A phenylalanine lies one residue from the end of the target chain, offering a broad aromatic face to any helix that settles beside it. The target is a nucleotidyl transferase family protein from Bacteroidota, possibly a single domain of it, and the binder is a 93-residue minibinder. No experiment underlies what follows: structures and binding outcomes alike are computed predictions.

Target sequence: MKYNKKTAFIFAAGLGTRLRPLTDTRPKALVEIAGKPLLQIAIEKIKDAGFQRIVVNAHHFAEQIFDFVEKTDFGVEVIISHEKEQLLDTGGGISFAEKLIGNEPFLAYNVDIISNVDLKTFYRQHNNENLATILVSDRPTSRYLLFDSSNRLVGWQNAVTGELKTPFANLDVDKYKKLAFNGIHVISPKIFSLMKDFKSPFSITDFYISVCSTESIIGYEQPDLQVTDVGKIDQLKNISNKFI

Starting binder: SEAEELKEDIVEILIIVKYLLFNVNPGSPKYQSLKELYAKLEAILDDLNDSSSSSSSSSSVEEARDRLRDALRDFFDDVIDAIAEELISLVSS

A model of the two together, with the target as the first chain:
């Protein structure tokens, strides 16, 4: 049997915060943490889990991402999906990169996430008959995903406003488990045909909610998971700008 | 209403601060700064809840907004980047 390469997609196209000087002249993915760019940390973790091909999307300061990938030998194939015209958001970015990602289940990884996730075990848990397996945990957030007793996604709730998003009529939120999404997922390639009718930009989360009545999106909890979401610092700065 | 929008923003900030408290070393000076911000925001939210029951709302909303601005400015002057470094060091070693 021909060996198929495991592919990962890194969300690296996001705009950095305007409040940090380091993101004024560089993409957030190249901000250094403990002496390494976030993108390098993500690539090394994904490589160490046995992924052989990594697709990285780019938009803001894309030439810096090109230069970084070109000058660095990661020991793994790294390909850039250049979103020249506009930010496509997470769902649009995946859809745009279809030909680079290919026909096998793939890892999707938010560059902002630093964690002790066991990517090898997480990838193996995915059943390709399901649309996606998403890494979730019981931690504070303003936005929760809702799961049934079979760990299937049924909705989303804003914990601050109570706003509910779901394709199910009359969903009783109290019957479902509320978990935080950690920006790491395994996706079956059937997602590409399902995305054909979606106009970019769109988020992957909004897409999951829109199809979860007909597609299985499974929440996976790792027992000892520790997650740092660097994006929370950006969120705090953005909200605070309303008042400063 | 303007008061409800302000309460929602304060609650969203409180949730983010709680996340940061979960992930910062409790022995760190930055943990204490986060706890102080949290306490200030809770006090503002409590006062807004009391004022909305009294119906004298526009001047109390402006006072709360001023207090929120002052609390956030004090916090941001020299703290937020150090907290980011502590969060990242938690899982980088």
């Amino acid at each position: 049997m021909k060996y198929n390469k495991k592919t990962a997609f890194i969300f690296a196209a996001g705009l950095g915060t305007r409040l940090r000087p380091l993101t004024d002249t560089r993409p957030k993915a190249l901000v250094e943490i403990a002496g390494k760019p976030l993108l390098q940390i993500a690539i090394e973790k994904i490589k160490d889990a046995g992924f052989q091909r990594i697709v990285v999307n780019a938009h803001h300061f894309a030439e810096q991402i090109f230069d970084f990938v070109e000058k660095t030998d990661f020991g793994v194939e790294v390909i850039i999906s250049h979103e020249k015209e506009q930010l496509l958001d997470t769902g649009g970015g995946i859809s745009f990169a279809e030909k680079l990602i290919g026909n096998e289940p793939f890892l999707a990884y938010n560059v902002d996430i630093i964690s002790n996730v066991d990517l090898k075990t997480f990838y193996r848990q995915h059943n390709n008959e399901n649309l996606a397996t998403i890494l979730v945990s019981d931690r504070p957030t303003s936005r929760y995903l809702l799961f049934d007793s079979s760990n299937r996604l049924v909705g989303w709730q804003n914990a601050v406003t109570g706003e509910l998003k779901t394709p199910f009529a009359n969903l009783d939120v109290d019957k479902y488990k509320k978990l935080a999404f950690n920006g790491i997922h395994v996706i079956s390639p059937k997602i590409f045909s399902l995305m054909k009718d979606f106009k970019s930009p769109f988020s992957i989360t909004d897409f999951y909610i829109s199809v979860c009545s007909t597609e299985s999106i499974i929440g996976y909890e790792q027992p000892d998971l520790q997650v740092t979401d660097v994006g929370k610092i950006d969120q705090l700065k953005n909200i605070s700008n309303k008042f400063i | 209403s303007e008061a409800e929008e302000l309460k929602e923003d304060i609650v969203e900030i409180l949730i983010i601060v709680k996340y940061l408290l979960f992930n910062v070393n409790p022995g760190s000076p930055k943990y204490q700064s986060l706890k102080e911000l949290y306490a200030k925001l809770e006090a503002i939210l409590d006062d807004l809840n009391d004022s909305s029951s009294s119906s004298s709302s526009s001047s109390s909303v402006e006072e709360a907004r001023d207090r929120l601005r002052d609390a956030l400015r004090d916090f941001f002057d020299d703290v937020i980047d150090a907290i980011a470094e502590e969060l990242i060091s938690l899982v980088s070693s």

That phenylalanine, Phe243, belongs to the target's final helix, which is flanked by the binder's helices 1 and 3. Helix 1 also reaches the target segment from Arg139 to Arg143. All mutations are in the binder, and residues numbered above 100 always belong to the target. Each mutant is made from, and compared with, the best design so far, called the reference.

The mutations Leu6→Val, Arg69→Leu and Leu72→Glu together spare predicted affinity. All three original residues rest on Phe243, and Leu72 also meets Ser240 and Ile244. Val6 has no lasting contact, Leu69 only grazes the ring, and Glu72 merely brushes Ser240. New contacts elsewhere, including binder Val79 against Leu236, may compensate. The starting design remains the reference.

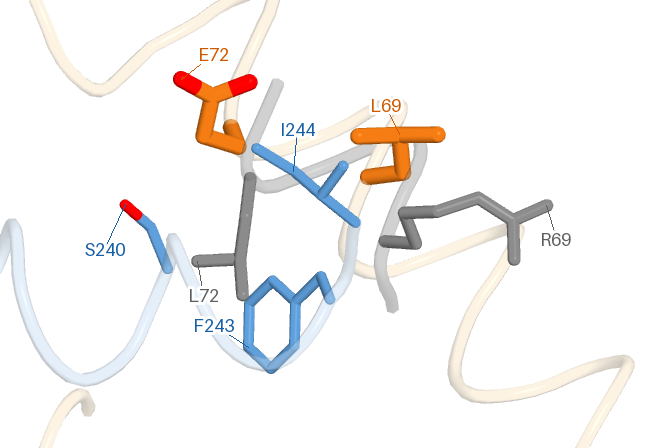
Leu72→Glu and Arg69→Leu beside Ser240, Phe243 and Ile244, with old side chains gray, new ones orange and target residues blue. Dashes in these pictures mark polar contacts in a single prediction; the description keeps to bonds found in a majority of the models.

For Glu12→Lys, Ile15→Leu and Phe76→Leu, the predicted change in binding is a large decrease. The mutant cannot be placed reliably, so only the old contacts offer clues. Glu12 forms a salt bridge with Arg143, which lysine should repel. Ile15 lies on Thr141 and Ser142, while Phe76 spans Leu236, Lys237, Ser240 and Ile244. Any of the changes could contribute, and none is kept.

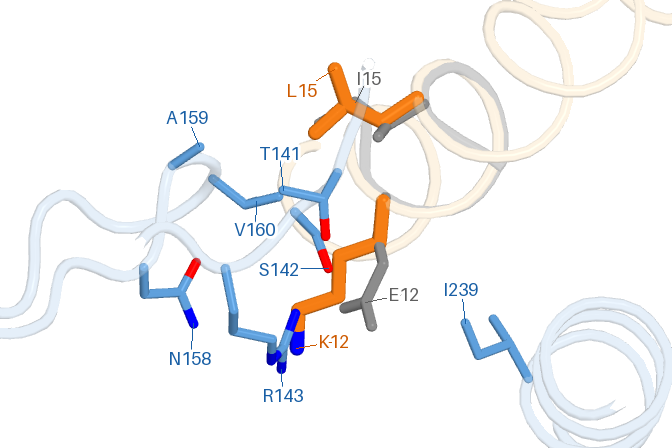
Glu12→Lys and Ile15→Leu, overlaid on the reference pose near Thr141, Ser142, Arg143 and Ile239.

It seems that Arg69→Ile, placed alone in the reference, is unfavorable to predicted binding. Arginine lies against Phe243, whereas the mutant has no dependable pose. The contacts do not explain the loss, especially as leucine was tolerated here alongside other mutations. Arg69 stays.

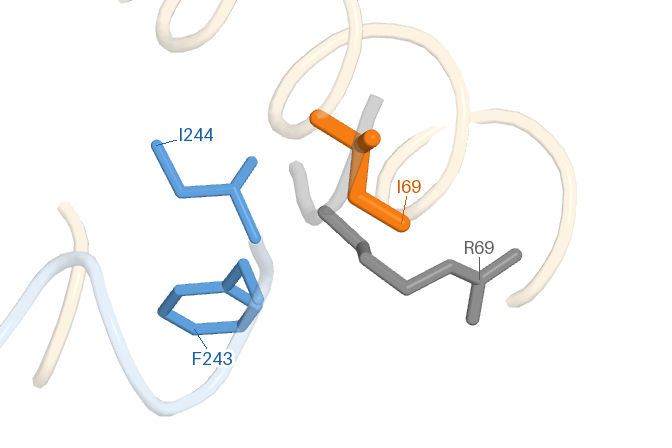
Arg69→Ile next to Phe243 and Ile244.

The Leu68→Val mutation leaves modelled affinity about the same. The shorter valine still reaches Phe243, which probably suffices, although the binder's Glu12 lets go of Val160 and its Arg73 of Ile244. The reference is unchanged.

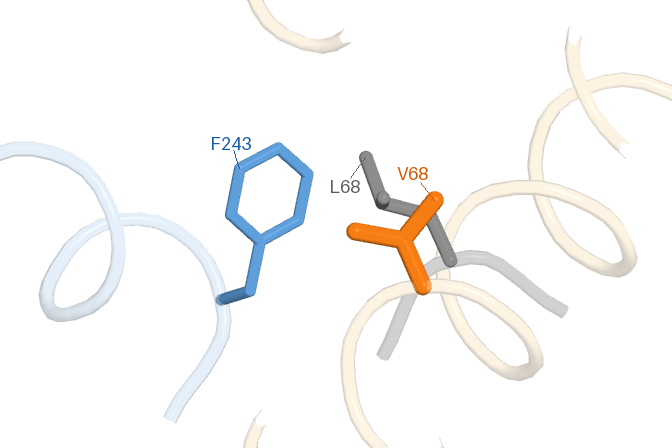
Leu68→Val against Phe243.

For Ile13→Val, the computed change in binding is negligible. Isoleucine touches Ile239, and valine touches both Ile239 and Leu236. Either branched hydrocarbon appears to suit this nonpolar face, and the reference keeps isoleucine.

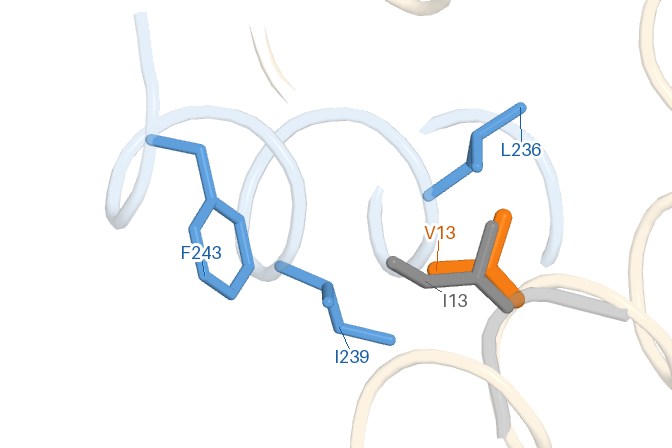
Ile13→Val among Leu236, Ile239 and Phe243.

Ile88→Val appears inconsequential for predicted binding. Near the end of helix 3, valine preserves the contact with the target's Ile33 and adds Ile114, while binder Val91 gains Ser115. A longer list of neighbors need not mean a better design, and the mutation is not adopted.

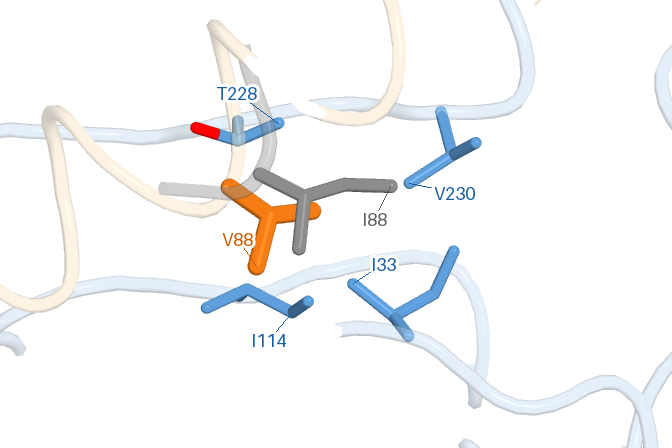
Ile88→Val near the target's Ile33, Ile114, Thr228 and Val230.

The combination of Glu8→Asp, Ile15→Leu and Ala84→Lys compromises predicted affinity and leaves the pose uncertain. In the reference these positions meet Val160, the Thr141–Ser142 pair and Ile233, respectively. A long, charged lysine may fit poorly where alanine sits against Ile233, but its effect cannot be separated from the others. The mutant is set aside.

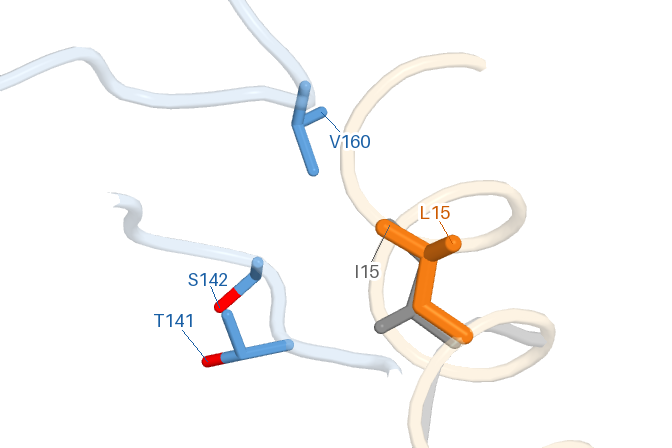
Ile15→Leu, overlaid on the reference pose beside Thr141, Ser142 and Val160.

With Leu6→Trp, Phe76→Gln and Ile83→Asp, predicted binding falls steeply, and no trustworthy pose emerges. Tryptophan adds bulk where Leu6 meets Phe243, glutamine replaces the ring lying along the target's final helix, and aspartate brings charge where Ile83 skims Ile233. Both mutants lacking Phe76 fare very poorly, which suggests that the ring matters, though neither isolates it. The reference stands.

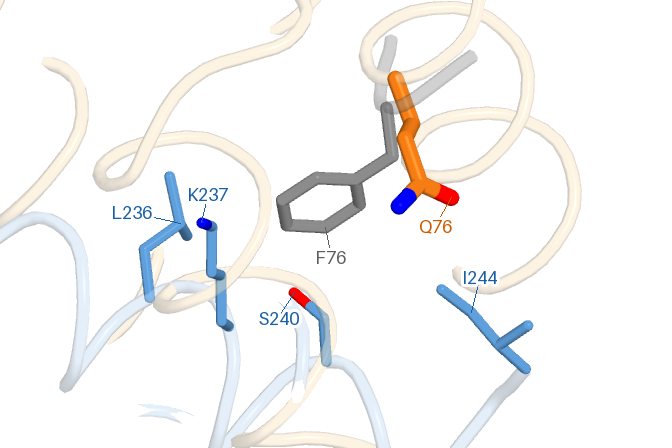
Phe76→Gln, overlaid on the reference pose near Leu236, Lys237, Ser240 and Ile244.

Arg65→Leu, Arg69→Val and Ile80→Asp seem jointly neutral for predicted binding. Leu65 and Val69 lie on Phe243 as the arginines did. Asp80 gives up isoleucine's contact with Lys237 and forms no steady salt bridge, despite the complementary charge. Since valine is tolerated at 69 here, side-chain branching alone is an unlikely reason for the earlier isoleucine result. These mutations are not retained.

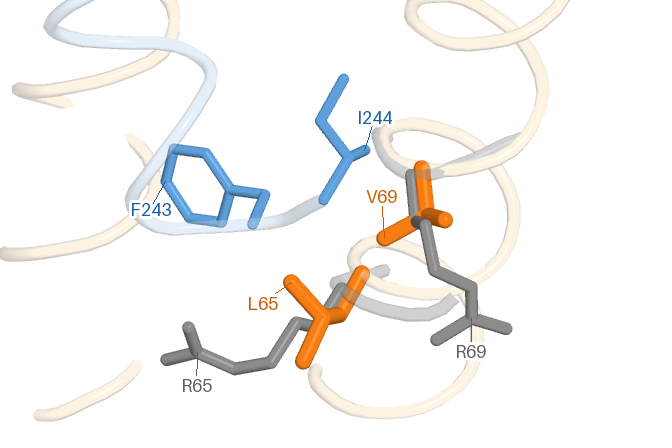
Arg69→Val and Arg65→Leu beside Phe243 and Ile244.

The mutations Glu8→Gln, Arg65→Leu and Leu87→Ala boost predicted affinity. Positions 8 and 65 keep their partners, Val160 and Phe243. Where Leu87 only brushes Thr228 and Ile233, alanine settles against Thr228 and the target's Ile33, and binder Arg69 gains a hydrogen bond to the Phe243 backbone. A smaller side chain may let helix 3 seat more closely, but the credit belongs to the set. This mutant becomes the reference.

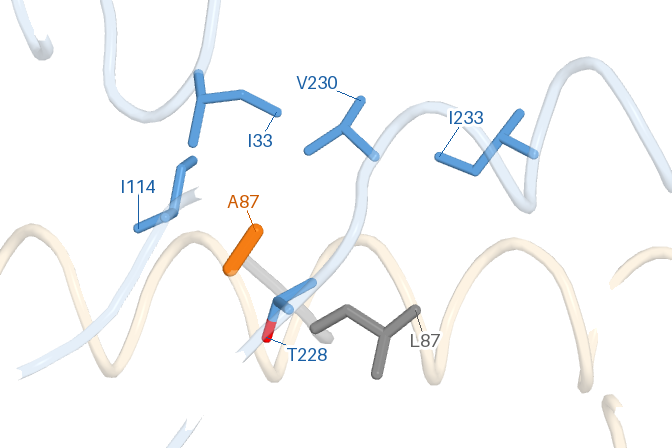
Leu87→Ala among the target's Ile33, Ile114, Thr228, Val230 and Ile233.

For Leu68→Phe, the predicted change in binding is an increase. Phenylalanine, like leucine, contacts Phe243; elsewhere, binder Ile15 gains Pro140 and Leu72 loses Ser240. Valine made little difference here in the starting design, so the benefit plausibly comes from one broad aromatic ring meeting another. Phe68 is carried forward.

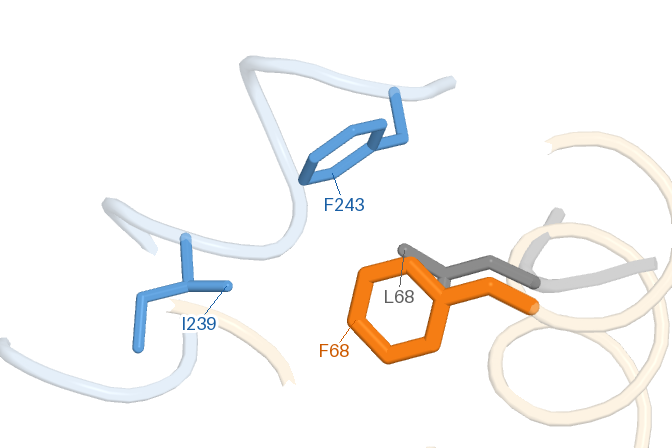
Leu68→Phe near Ile239 and Phe243.

It seems that Arg73→Glu has little bearing on predicted binding. In the current reference, arginine has no persistent partner on the target, while glutamate touches Ile244. Tolerance of a charge reversal suggests a peripheral position, and arginine is retained.

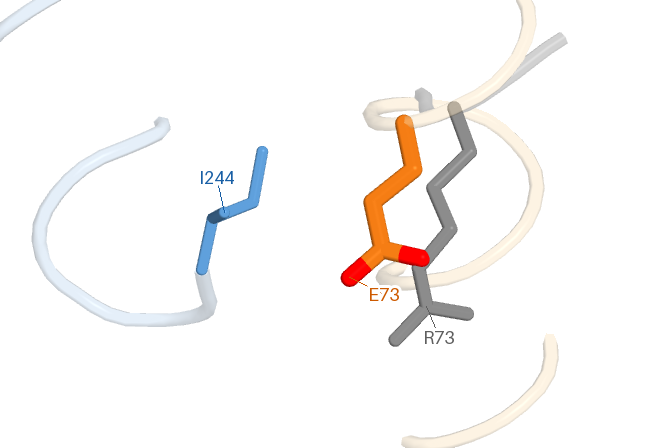
Arg73→Glu beside Ile244.

Together, Ile15→Asp, Lys18→Asn and Leu90→Ile severely compromise predicted affinity. Ile15 and Lys18 both rest on Pro140, with Ile15 also covering Thr141 and Ser142, but neither replacement holds on to the target. Ile90 keeps leucine's partners, Ile114, Gln226 and Val227, and adds Ser115, Asn116 and Thr228. The binder shifts, apparently having lost its grip around Pro140, and the mutant is discarded.

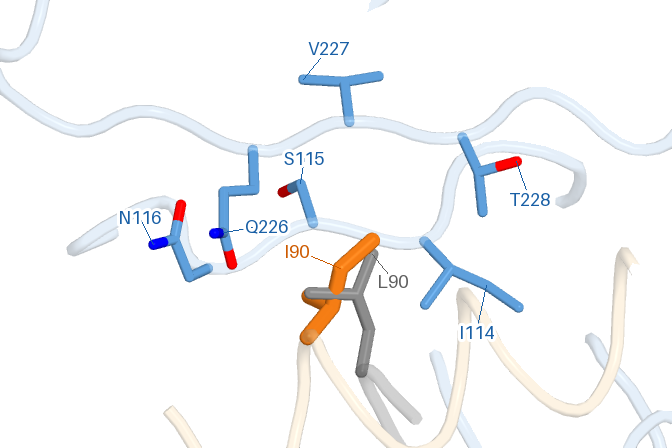
Leu90→Ile among Ile114, Ser115, Asn116, Gln226, Val227 and Thr228.

With Ile15→Asp, Glu86→Val and Leu90→Ile, computed binding increases. Asp15 leaves Pro140 but stays on Thr141 and Ser142, accepting hydrogen bonds from the serine's backbone and side chain that isoleucine cannot form. Val86 takes over glutamate's contact with Thr228, Ile90 adds Ser115 and Thr228, and binder Tyr19 engages Val227 and Thr228. Because the preceding mutant also carries Asp15 and Ile90, the difference lies in keeping Lys18, adding Val86, or both. This mutant is the new reference.

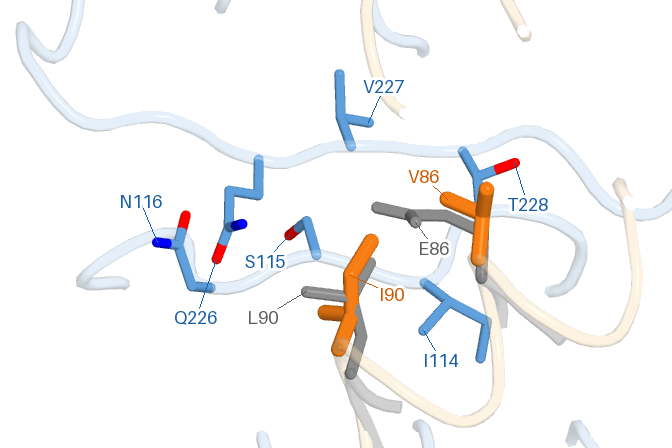
Leu90→Ile and Glu86→Val near Ile114, Ser115, Gln226, Val227 and Thr228.

Glu12→Asp, Phe22→Trp and Asp77→Ser appear jointly favorable to predicted binding. Asp12 preserves the salt bridge with Arg143 and the contact with Ile239, though it loses a hydrogen bond to Gln235. Trp22 covers Arg139 and Pro140 as phenylalanine did and extends to Val227, whose backbone gains a hydrogen bond from binder Asn23. Ser77 surrenders a salt bridge with the target's Arg20. The larger ring may outweigh these losses, but it is not tested alone. All three mutations are kept.

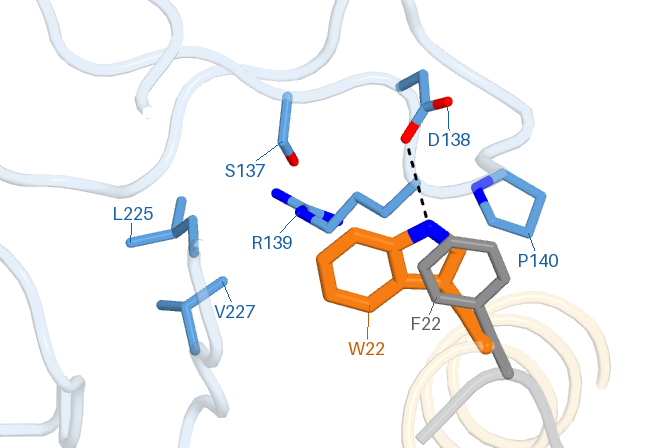
Phe22→Trp near Arg139, Pro140, Leu225 and Val227.

This last mutant is the best design overall, with a confidently modelled interface and predicted binding far better than at the start. It carries Glu8→Gln, Glu12→Asp, Ile15→Asp, Phe22→Trp, Arg65→Leu, Leu68→Phe, Asp77→Ser, Glu86→Val, Leu87→Ala and Leu90→Ile.

Final binder: SEAEELKQDIVDILDIVKYLLWNVNPGSPKYQSLKELYAKLEAILDDLNDSSSSSSSSSSVEEALDRFRDALRDFFSDVIDAIAEVAISIVSS

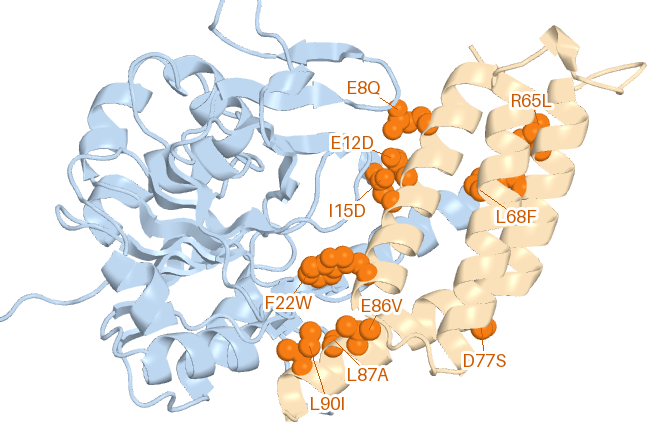
The final complex, with the target pale blue, the binder pale orange and side chains that differ from the start as orange spheres.

The predictions favor a binder that lays nonpolar side chains along the target's final helix. Phe243 is best met by phenylalanine at binder position 68, the only gain traced to a single mutation, with Leu65 and Arg69 alongside. Ile13, Ile16 and Phe76 cover the surface around Leu236. Farther along helix 3, the favored set is Val86, a small Ala87 and Ile90, facing Thr228, Ile114 and the target's Ile33.

On helix 1, the predictions favor an acid at 12 for Arg143, and an aspartate at 15 that hydrogen-bonds to Ser142 and, in the final model, also pairs with Arg143. Lys18, Tyr19 and a large aromatic at 22 cover Arg139, Pro140 and Val227. Isoleucine at 69 is disfavored in the starting design. On the weaker evidence of combined mutations, it is also prudent to avoid lysine at 12 or 84, leucine at 15, asparagine at 18 and loss of the ring at 76.